Client: The target is reactive intermediate/imine deaminase, with this sequence: MSKLPKPIGPYSVFREAGDLVFVSGQIPIDIETGDIVSDTIEGQAKQVMENIKLILDEVGVDFNAIVKTTCFLQDLEHFNTFNDIYGSYFTDKTPARSAFQVAKLPKGALLEVEFIIHK

The starting antibody Fv, its heavy chain (HC) and light chain (LC) each numbered sequentially, is: VH: EVQLVQSGAEVKKPGSSVKVSCKASGGNFRRLGISWVRQAPGQGLEWMGAIYPKFDITNYAQKFQGRVTITADESTSTAYMELSSLRSEDTAVYYCARLLLSSSKGGYWGQGTLVTVSS VL: NFMLTQPHSVSESPGKTVTISCTRSSGDISVNYVQWYQQRPGSAPTTVIYESSKRPSGVPDRFSGSIDSSSNSASLTISGLKTEDEADYYCQSYDSKSSHRIFGGGTKLTVL

Predicted starting complex, target first:
């Protein structure tokens, strides 16, 4: 079973506070290569959601436990493509969400997603 | 270390097609993004498109949309670029390359494949 | 897609320093990483700068890359110029809207 990406700076992958778990923003790093995958929003969004799944597995919950996401996009013209992929991972309830365009993301990523889990 | 080895030179007639192969070794092929870049004699580098095999995602430069097809065969760790309706202007050296948005290891280039289109 | 404009040629004497510019036509140069490739005659390109300013293993530290936001450009600087540095140099960046890779037109460096 693959391990989570290690922090590359002064932050935790996630922190628990009572029943809530606050999870650091996920970028589309392939955990095996350490590289940003794919040049496209499709490939990067898929990888981000897969990285989120790895964290959910570590916490012992599924996507239905996510109550809030914040989605950072380099270009809002990608929103519909991102939204289709993102939505395919939720089967019952969707989280509350903020989404907006940013100037730059780590490693030149096209998106980053942070989220809050309620156990 | 990733190595990219391309198929040999080809001579083609106008109106025909060419399919150039790019065999990858020294990495996990499914997780490699492969770009195709061409260079006409005395000219600069021109990006044609790319494939990311893990998600079977392709992206083509607008100039080549409709004429280029990029594919991958995971069982042989080989990417292919096929260019149809060849014209004399398509005479060029064709490279496959791993061109990443961000990489701790830099990019890798194949040795190039000369395609000559003449009547 | 934006364009990347490079001078067609530059020349300088051995031991001196040369700078090759790469100007982005629209959008902010600093938003997307810039790579630099060296291509000797008859050879495939090789990476000399990635992530705008980093060197791959094996590339001498006399090669450096930088970004100048005021001119919306990237630069490749080669100090202590050697005759083997004579080559074509290409900058390359990424257009986030199209997801396309964009190459500059190339610069021929002559070492006299």
């Amino acid at each position: 079973m693959s391990k989570l990406p290690k922090p590359i700076g002064p932050y935790s992958v996630f922190r628990e506070a009572g029943d809530l778990v606050f999870v650091s923003g996920q970028i589309p790093i392939d955990i095996e290569t350490g590289d940003i995958v794919s040049d496209t929003i499709e490939g990067q969004a898929k990888q981000v959601m897969e990285n989120i799944k790895l964290i959910l597995d570590e916490v012992g919950v599924d996507f239905n436990a996510i109550v809030k996401t914040t989605c950072f996009l380099q270009d809002l013209e990608h929103f519909n493509t991102f939204n289709d992929i993102y939505g395919s991972y939720f089967t019952d309830k969707t989280p509350a969400r903020s989404a907006f365009q940013v100037a730059k993301l780590p490693k030149g990523a096209l998106l980053e997603v942070e989220f809050i889990i309620h156990k | 270390e990733v190595q990219l080895v391309q198929s040999g030179a080809e001579v083609k007639k106008p109106g025909s097609s060419v399919k150039v192969s790019c065999k990858a070794s020294g990495g996990n092929f499914r997780r490699l993004g492969i770009s195709w870049v061409r260079q006409a004699p005395g000219q600069g580098l021109e990006w044609m498109g790319a494939i990311y095999p893990k998600f079977d995602i392709t992206n083509y430069a607008q100039k080549f949309q409709g004429r280029v097809t990029i594919t991958a065969d995971e069982s042989t760790s080989t990417a292919y670029m096929e260019l149809s309706s060849l014209r004399s202007e398509d005479t060029a050296v064709y490279y496959c390359a791993r061109l990443l948005l961000s990489s701790s290891k830099g990019g890798y280039w194949g040795q190039g494949t000369l395609v000559t289109v003449s009547s | 897609n934006f364009m990347l404009t490079q001078p067609h040629s530059v020349s300088e004497s051995p031991g001196k320093t040369v700078t090759i510019s790469c100007t982005r036509s629209s959008g902010d140069i600093s938003v997307n990483y810039v790579q630099w490739y060296q291509q000797r005659p008859g050879s495939a390109p090789t990476t000399v700068i990635y992530e705008s300013s980093k060197r791959p293993s094996g590339v001498p530290d006399r090669f450096s890359g930088s970004i100048d936001s005021s001119s919306n450009s990237a630069s490749l600087t080669i100090s202590g110029l050697k005759t083997e540095d004579e080559a074509d140099y290409y900058c390359q960046s990424y257009d986030s809207k199209s997801s396309h890779r964009i190459f500059g037109g190339g610069t021929k460096l002559t070492v006299l």

Consultant: All structures and binding effects here are computed predictions, not laboratory measurements.

Client: What does HC G33L/L100I do?

Consultant: It is predicted to stabilize the complex and becomes the reference, the design to build on and compare against. HC G33 has no steady contact, whereas leucine rests against target S38. HC residue 100 only grazes target D35 either way. Elsewhere, HC K54 gains a salt bridge to target E50, which HC F55 now also touches. Filling space beside S38 plausibly helps, but neither replacement is tested alone.

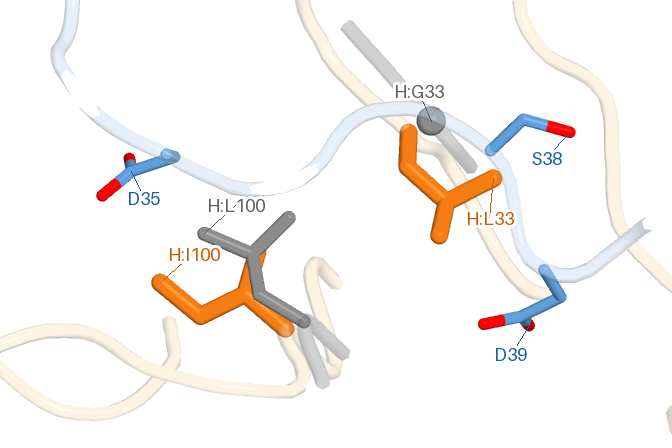
HC G33L/L100I near target D35, S38 and D39, with old side chains gray, new ones orange and target residues blue. Throughout, dashed lines are the polar contacts of just the one model drawn; the description keeps to bonds found in a majority of the models.

Client: How does HC I57Y with LC K97Y fare?

Consultant: This mutant is predicted to destabilize the complex greatly. In the reference, HC I57 lies against target T40 and E42, and LC K97 against target D75. With the tyrosines, the antibody cannot be placed reliably. Either ring might be too bulky for its site.

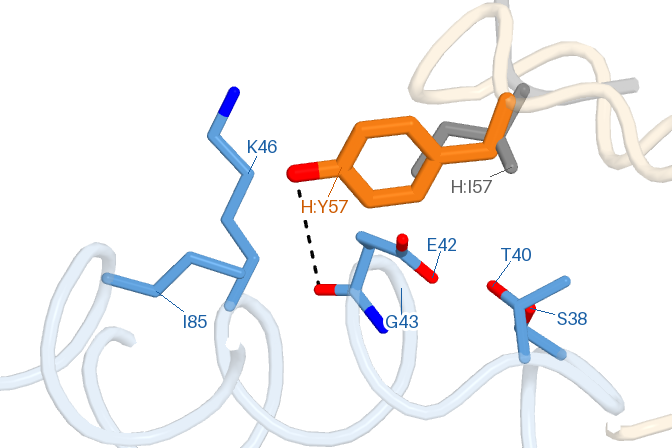
HC I57Y with target residues including T40, E42 and K46.

Client: And LC K97R/S99N?

Consultant: Predicted stability is about unchanged, so the reference stays. The arginine trades target D75 for E77, with a backbone hydrogen bond to target H78. The asparagine loses serine's hydrogen bond to the target D39 backbone, while HC L101 and S102 let go of target I36 and K107. Gains and losses may cancel.

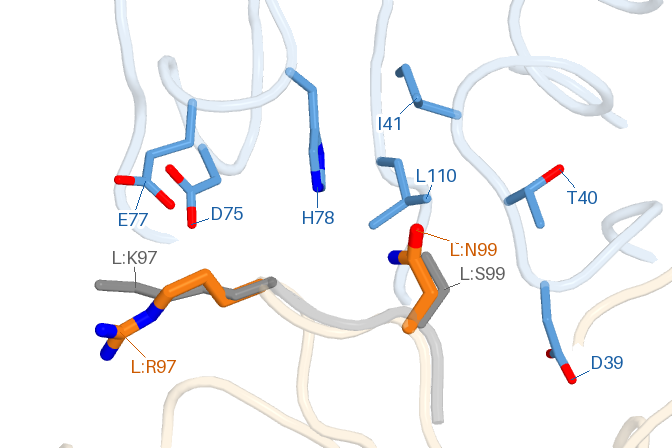
LC K97R/S99N with target residues including D39, D75, E77 and H78.

Client: What about HC K54H/F55Q?

Consultant: The pair is predicted to destabilize the complex severely. HC K54 ordinarily hydrogen-bonds to target Q47 and pairs with E50, while HC F55 covers G43, K46, Q47 and E50 on the same target helix. The mutant has no dependable binding geometry, perhaps because it gives up both a complementary charge and a broad ring.

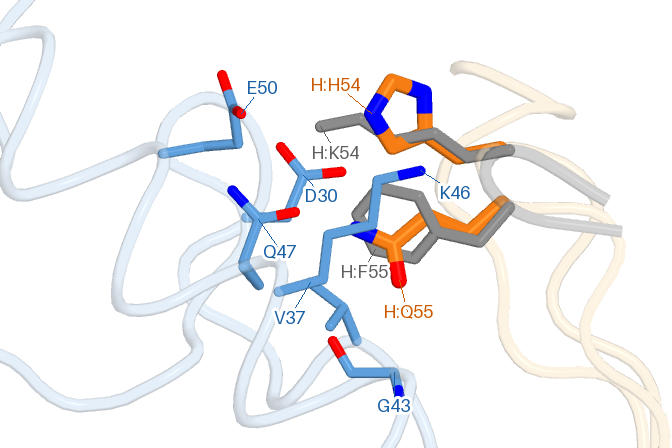
HC K54H/F55Q with target residues including G43, K46, Q47 and E50.

Client: Suppose HC Y52M accompanies LC K97R?

Consultant: That is predicted to destabilize the complex. HC Y52 spans target V37 and S38, but methionine keeps only V37. The LC arginine moves from target D75 to a salt bridge with E77. Since K97R also appears in a neutral mutant, losing the ring is the likelier cause, though it is not isolated.

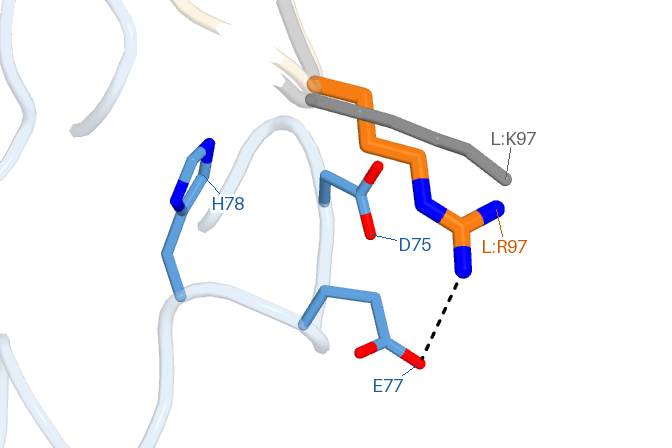
LC K97R near target D75, E77 and H78.

Client: What happens with HC R31H?

Consultant: It is predicted to destabilize the complex strongly. HC R31 forms salt bridges with target D30 and E32. Histidine, shorter and mostly uncharged, keeps only D30, with a hydrogen bond. HC K54 and F55 also lose target E50. This acidic loop appears to need a long, positive side chain.

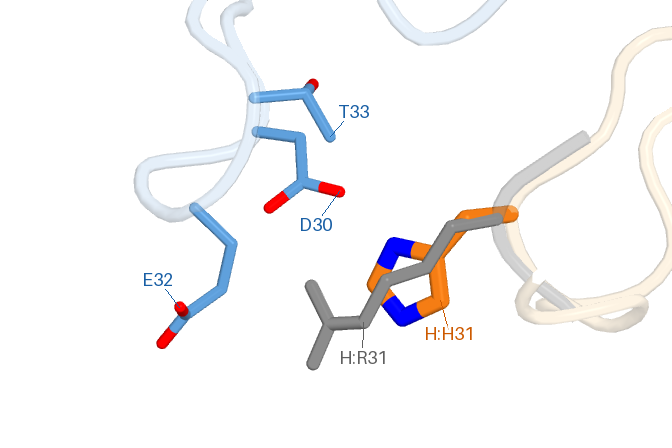
HC R31H beside target D30, E32 and T33.

Client: And LC V31W/R101Y?

Consultant: A large destabilization is predicted. LC V31 only skims target Q74, A103 and K104, while LC R101 forms a salt bridge with target D39. No trustworthy arrangement emerges for the mutant. The lost charge pair, tryptophan's bulk or both could be responsible.

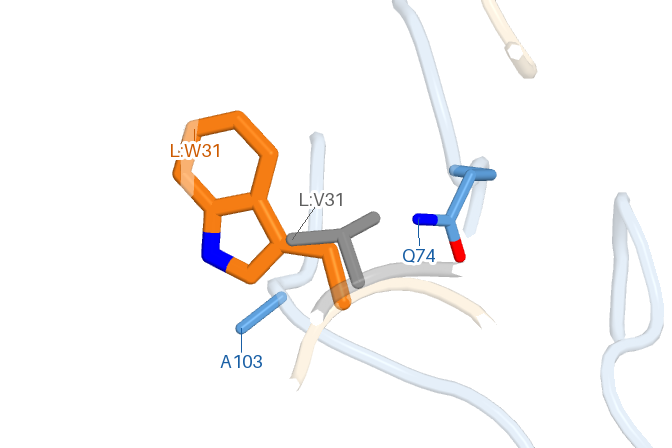
LC V31W near target Q74 and A103.

Client: How about HC K54N?

Consultant: This replacement is predicted to destabilize the complex. Asparagine makes no lasting contact, so lysine's bonds to target Q47 and E50 disappear, as does the contact between HC F55 and E50. Lysine's reach and charge both seem useful against this helix.

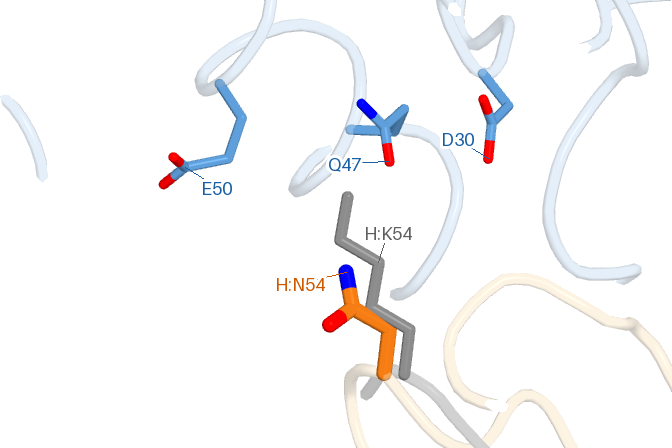
HC K54N with target D30, Q47 and E50.

Client: What comes of HC L101G with LC Y33F?

Consultant: Together they are predicted to stabilize the complex, and both enter the reference. Glycine gives up leucine's contact with target I36 and just brushes D35. Phenylalanine keeps target K107 but loses G108. HC S102 also leaves K107, while LC K97 gains a salt bridge to target E77. The antibody may settle differently, but these contacts, mostly losses, do not clearly explain the gain.

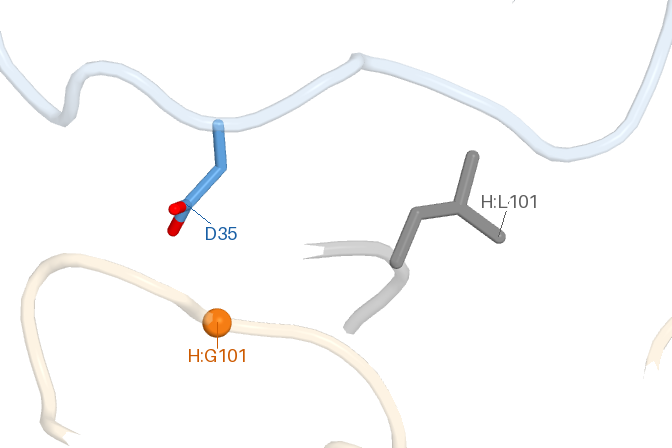
HC L101G near target D35, with the old binder overlaid on the new pose.

Client: What does LC V31Y/S99N do?

Consultant: It is predicted to destabilize the complex greatly. Unlike the loosely touching valine, tyrosine leans on target A103 and makes a backbone hydrogen bond to Q74, and LC F33 regains target G108. However, hydrogen bonds from LC S99 to target D39 and from LC K97 to target H78 are lost. Both mutants with a large ring at LC 31 fare badly, suggesting limited room, although each carries another replacement.

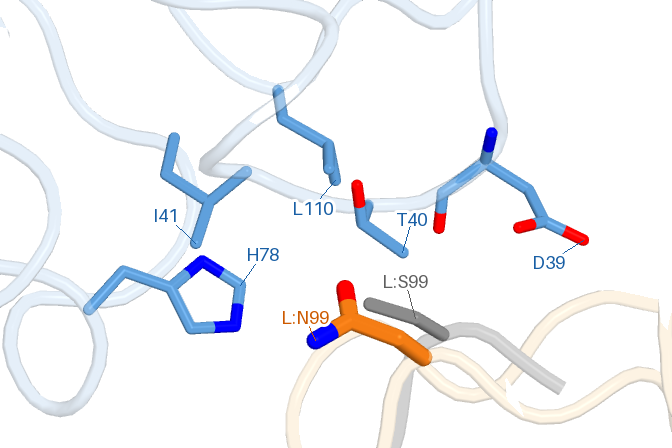
LC S99N with target D39, T40, I41, H78 and L110.

Client: And HC S103G?

Consultant: The complex is predicted to be about as stable as before, and the reference keeps serine. HC S103 hydrogen-bonds to target D35 and the T33 backbone, whereas glycine scarcely reaches D35. Those bonds apparently add little, perhaps because water can replace them.

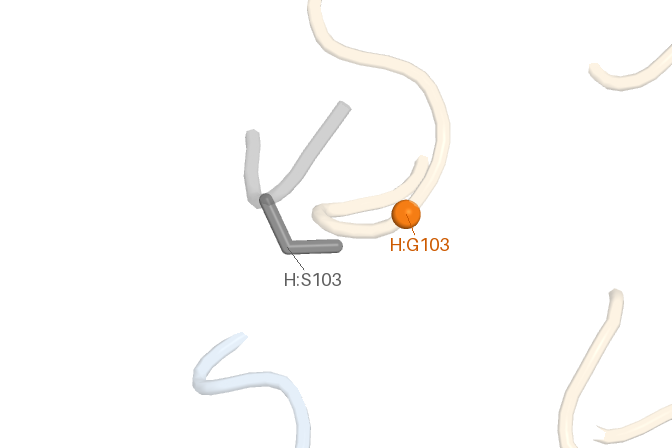
HC S103G, with the old binder overlaid on the new pose and no target residue close enough to draw.

Client: Does HC N28T change anything?

Consultant: It is predicted to destabilize the complex. HC N28 has a glancing contact with target E32, and threonine has no steady partner. So small a loss hardly explains the result; the branched side chain might alter the antibody loop's shape.

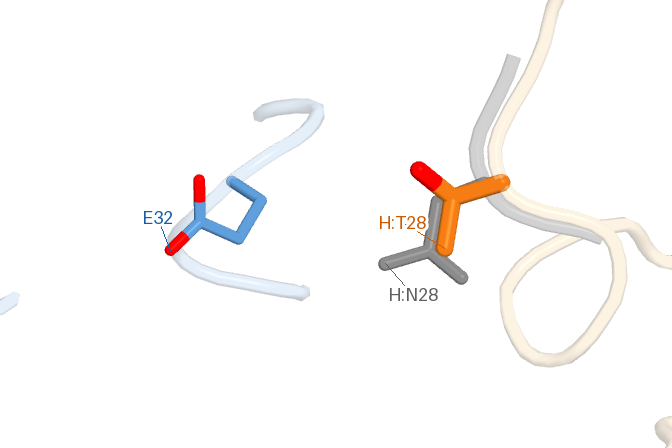
HC N28T near target E32.

Client: What about HC I100E?

Consultant: Glutamate here is predicted to destabilize the complex severely. HC I100 lightly touches target D39, and the mutant's placement is uncertain. Repulsion between the new acid and D39 is a reasonable explanation, since leucine and isoleucine, both uncharged, are accommodated.

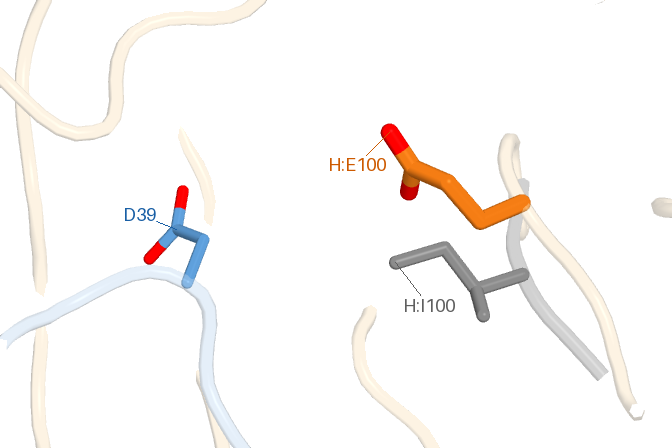
HC I100E beside target D39.

Client: How does HC F55E/S103G fare?

Consultant: The prediction is a strong destabilization. The reference has HC F55 against the target helix and HC S103 bonded to target T33 and D35, while the mutant finds no convincing fit. Because S103G alone is neutral, F55E is the probable cause: it removes the ring and would bring a negative charge near target E50.

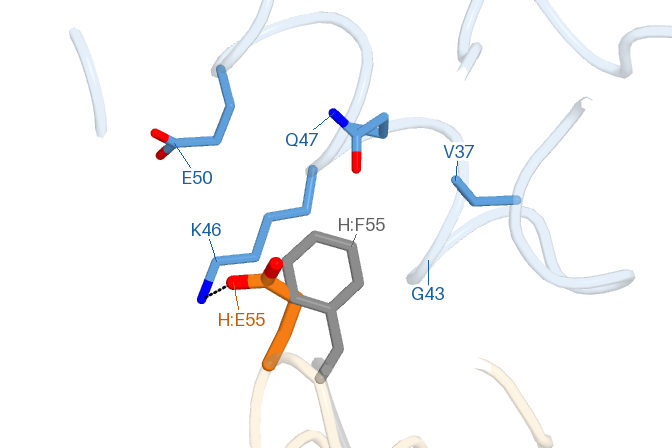
HC F55E with target V37, G43, K46, Q47 and E50.

Client: And LC Y94N?

Consultant: It is predicted to leave stability essentially unchanged, and is not carried forward. LC Y94 sits against target D39 and L110 and hydrogen-bonds to the D39 backbone, whereas asparagine merely grazes D39. LC S99 gains packing against target D39 and T40, which may compensate.

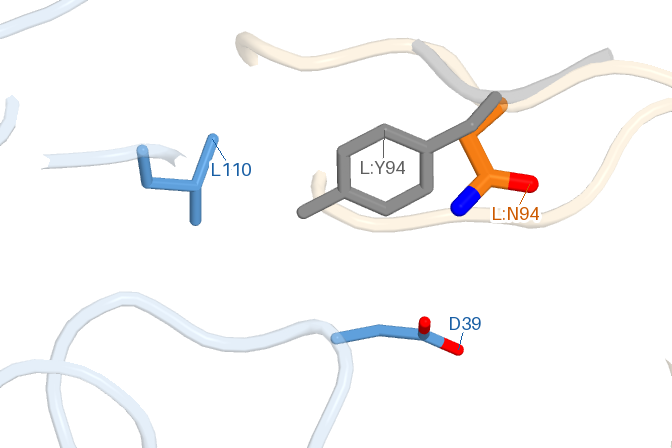
LC Y94N near target D39 and L110.

Client: What happens with LC S99T?

Consultant: This is predicted to stabilize the complex, and it joins the reference. Serine's hydrogen bond to the target D39 backbone gives way to faint contacts with D39, H78 and L110, while LC K97 gains contact with target D75. The added methyl group may improve the local fit, though the contacts offer no firm explanation.

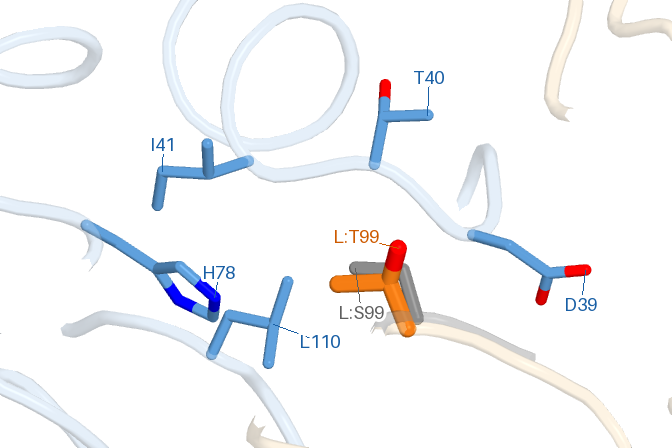
LC S99T with target D39, T40, I41, H78 and L110.

Client: And HC S103K with LC T99I?

Consultant: The combination is predicted to destabilize the complex. HC S103 only skims target T33 and D35 in this reference, and lysine hydrogen-bonds to the T33 backbone. Isoleucine turns threonine's faint contacts into packing against target D39, T40, H78 and L110. Closer contact need not help: isoleucine may cover polar groups without bonding to them, or lysine may be costly to immobilize.

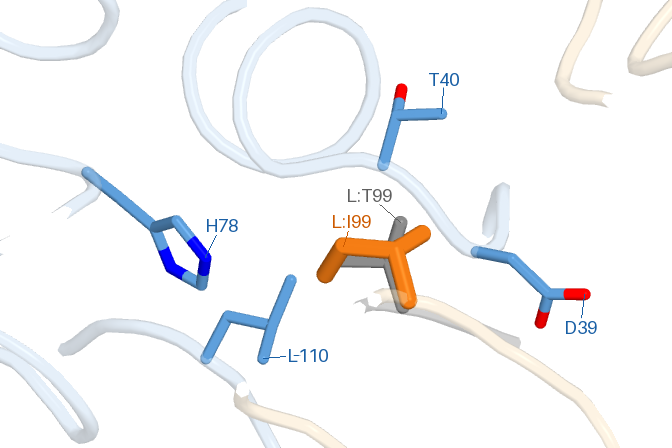
LC T99I with target D39, T40, H78 and L110.

Client: Which design is best overall?

Consultant: The one carrying HC G33L/L100I/L101G and LC Y33F/S99T, which is predicted to form a far more stable complex than the starting antibody, with a confidently modelled interface.

Its sequence is: VH: EVQLVQSGAEVKKPGSSVKVSCKASGGNFRRLLISWVRQAPGQGLEWMGAIYPKFDITNYAQKFQGRVTITADESTSTAYMELSSLRSEDTAVYYCARLIGSSSKGGYWGQGTLVTVSS VL: NFMLTQPHSVSESPGKTVTISCTRSSGDISVNFVQWYQQRPGSAPTTVIYESSKRPSGVPDRFSGSIDSSSNSASLTISGLKTEDEADYYCQSYDSKSTHRIFGGGTKLTVL

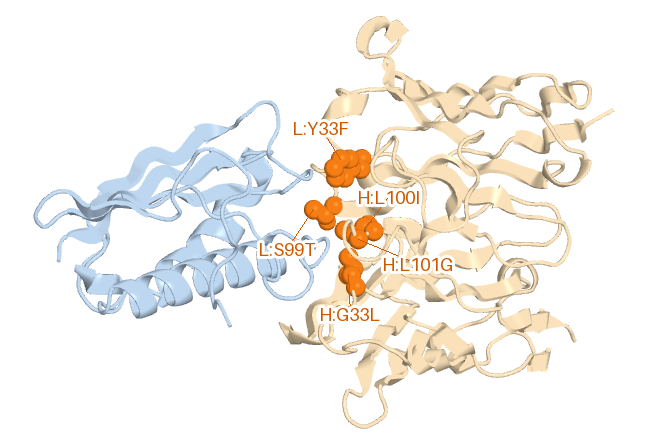
The whole final complex, with the target pale blue, the binder pale orange and side chains that differ from the start as orange spheres.

Client: So what does this target want from a binder?

Consultant: The predictions favor long, positive side chains facing its acidic residues. The clearest cases are HC R31 at target D30 and E32, and HC K54 at target E50. HC R98, LC R101 and LC K97 pair with target D35, D39 and E77 respectively, though their separate contributions are untested.

They also favor keeping the ring of HC F55 on the target helix and, less certainly, HC L33, Y52 and I57 packed along the target stretch from V37 to E42. Small, polar threonine is preferred at LC 99, while HC G101 and LC F33 are supported only as a pair. HC 103 and LC 94 tolerate smaller residues despite losing hydrogen bonds.

The predictions argue against acids at HC 55 or 100, shorter uncharged residues at HC 31 or 54, threonine at HC 28 and, tentatively, large rings at LC 31.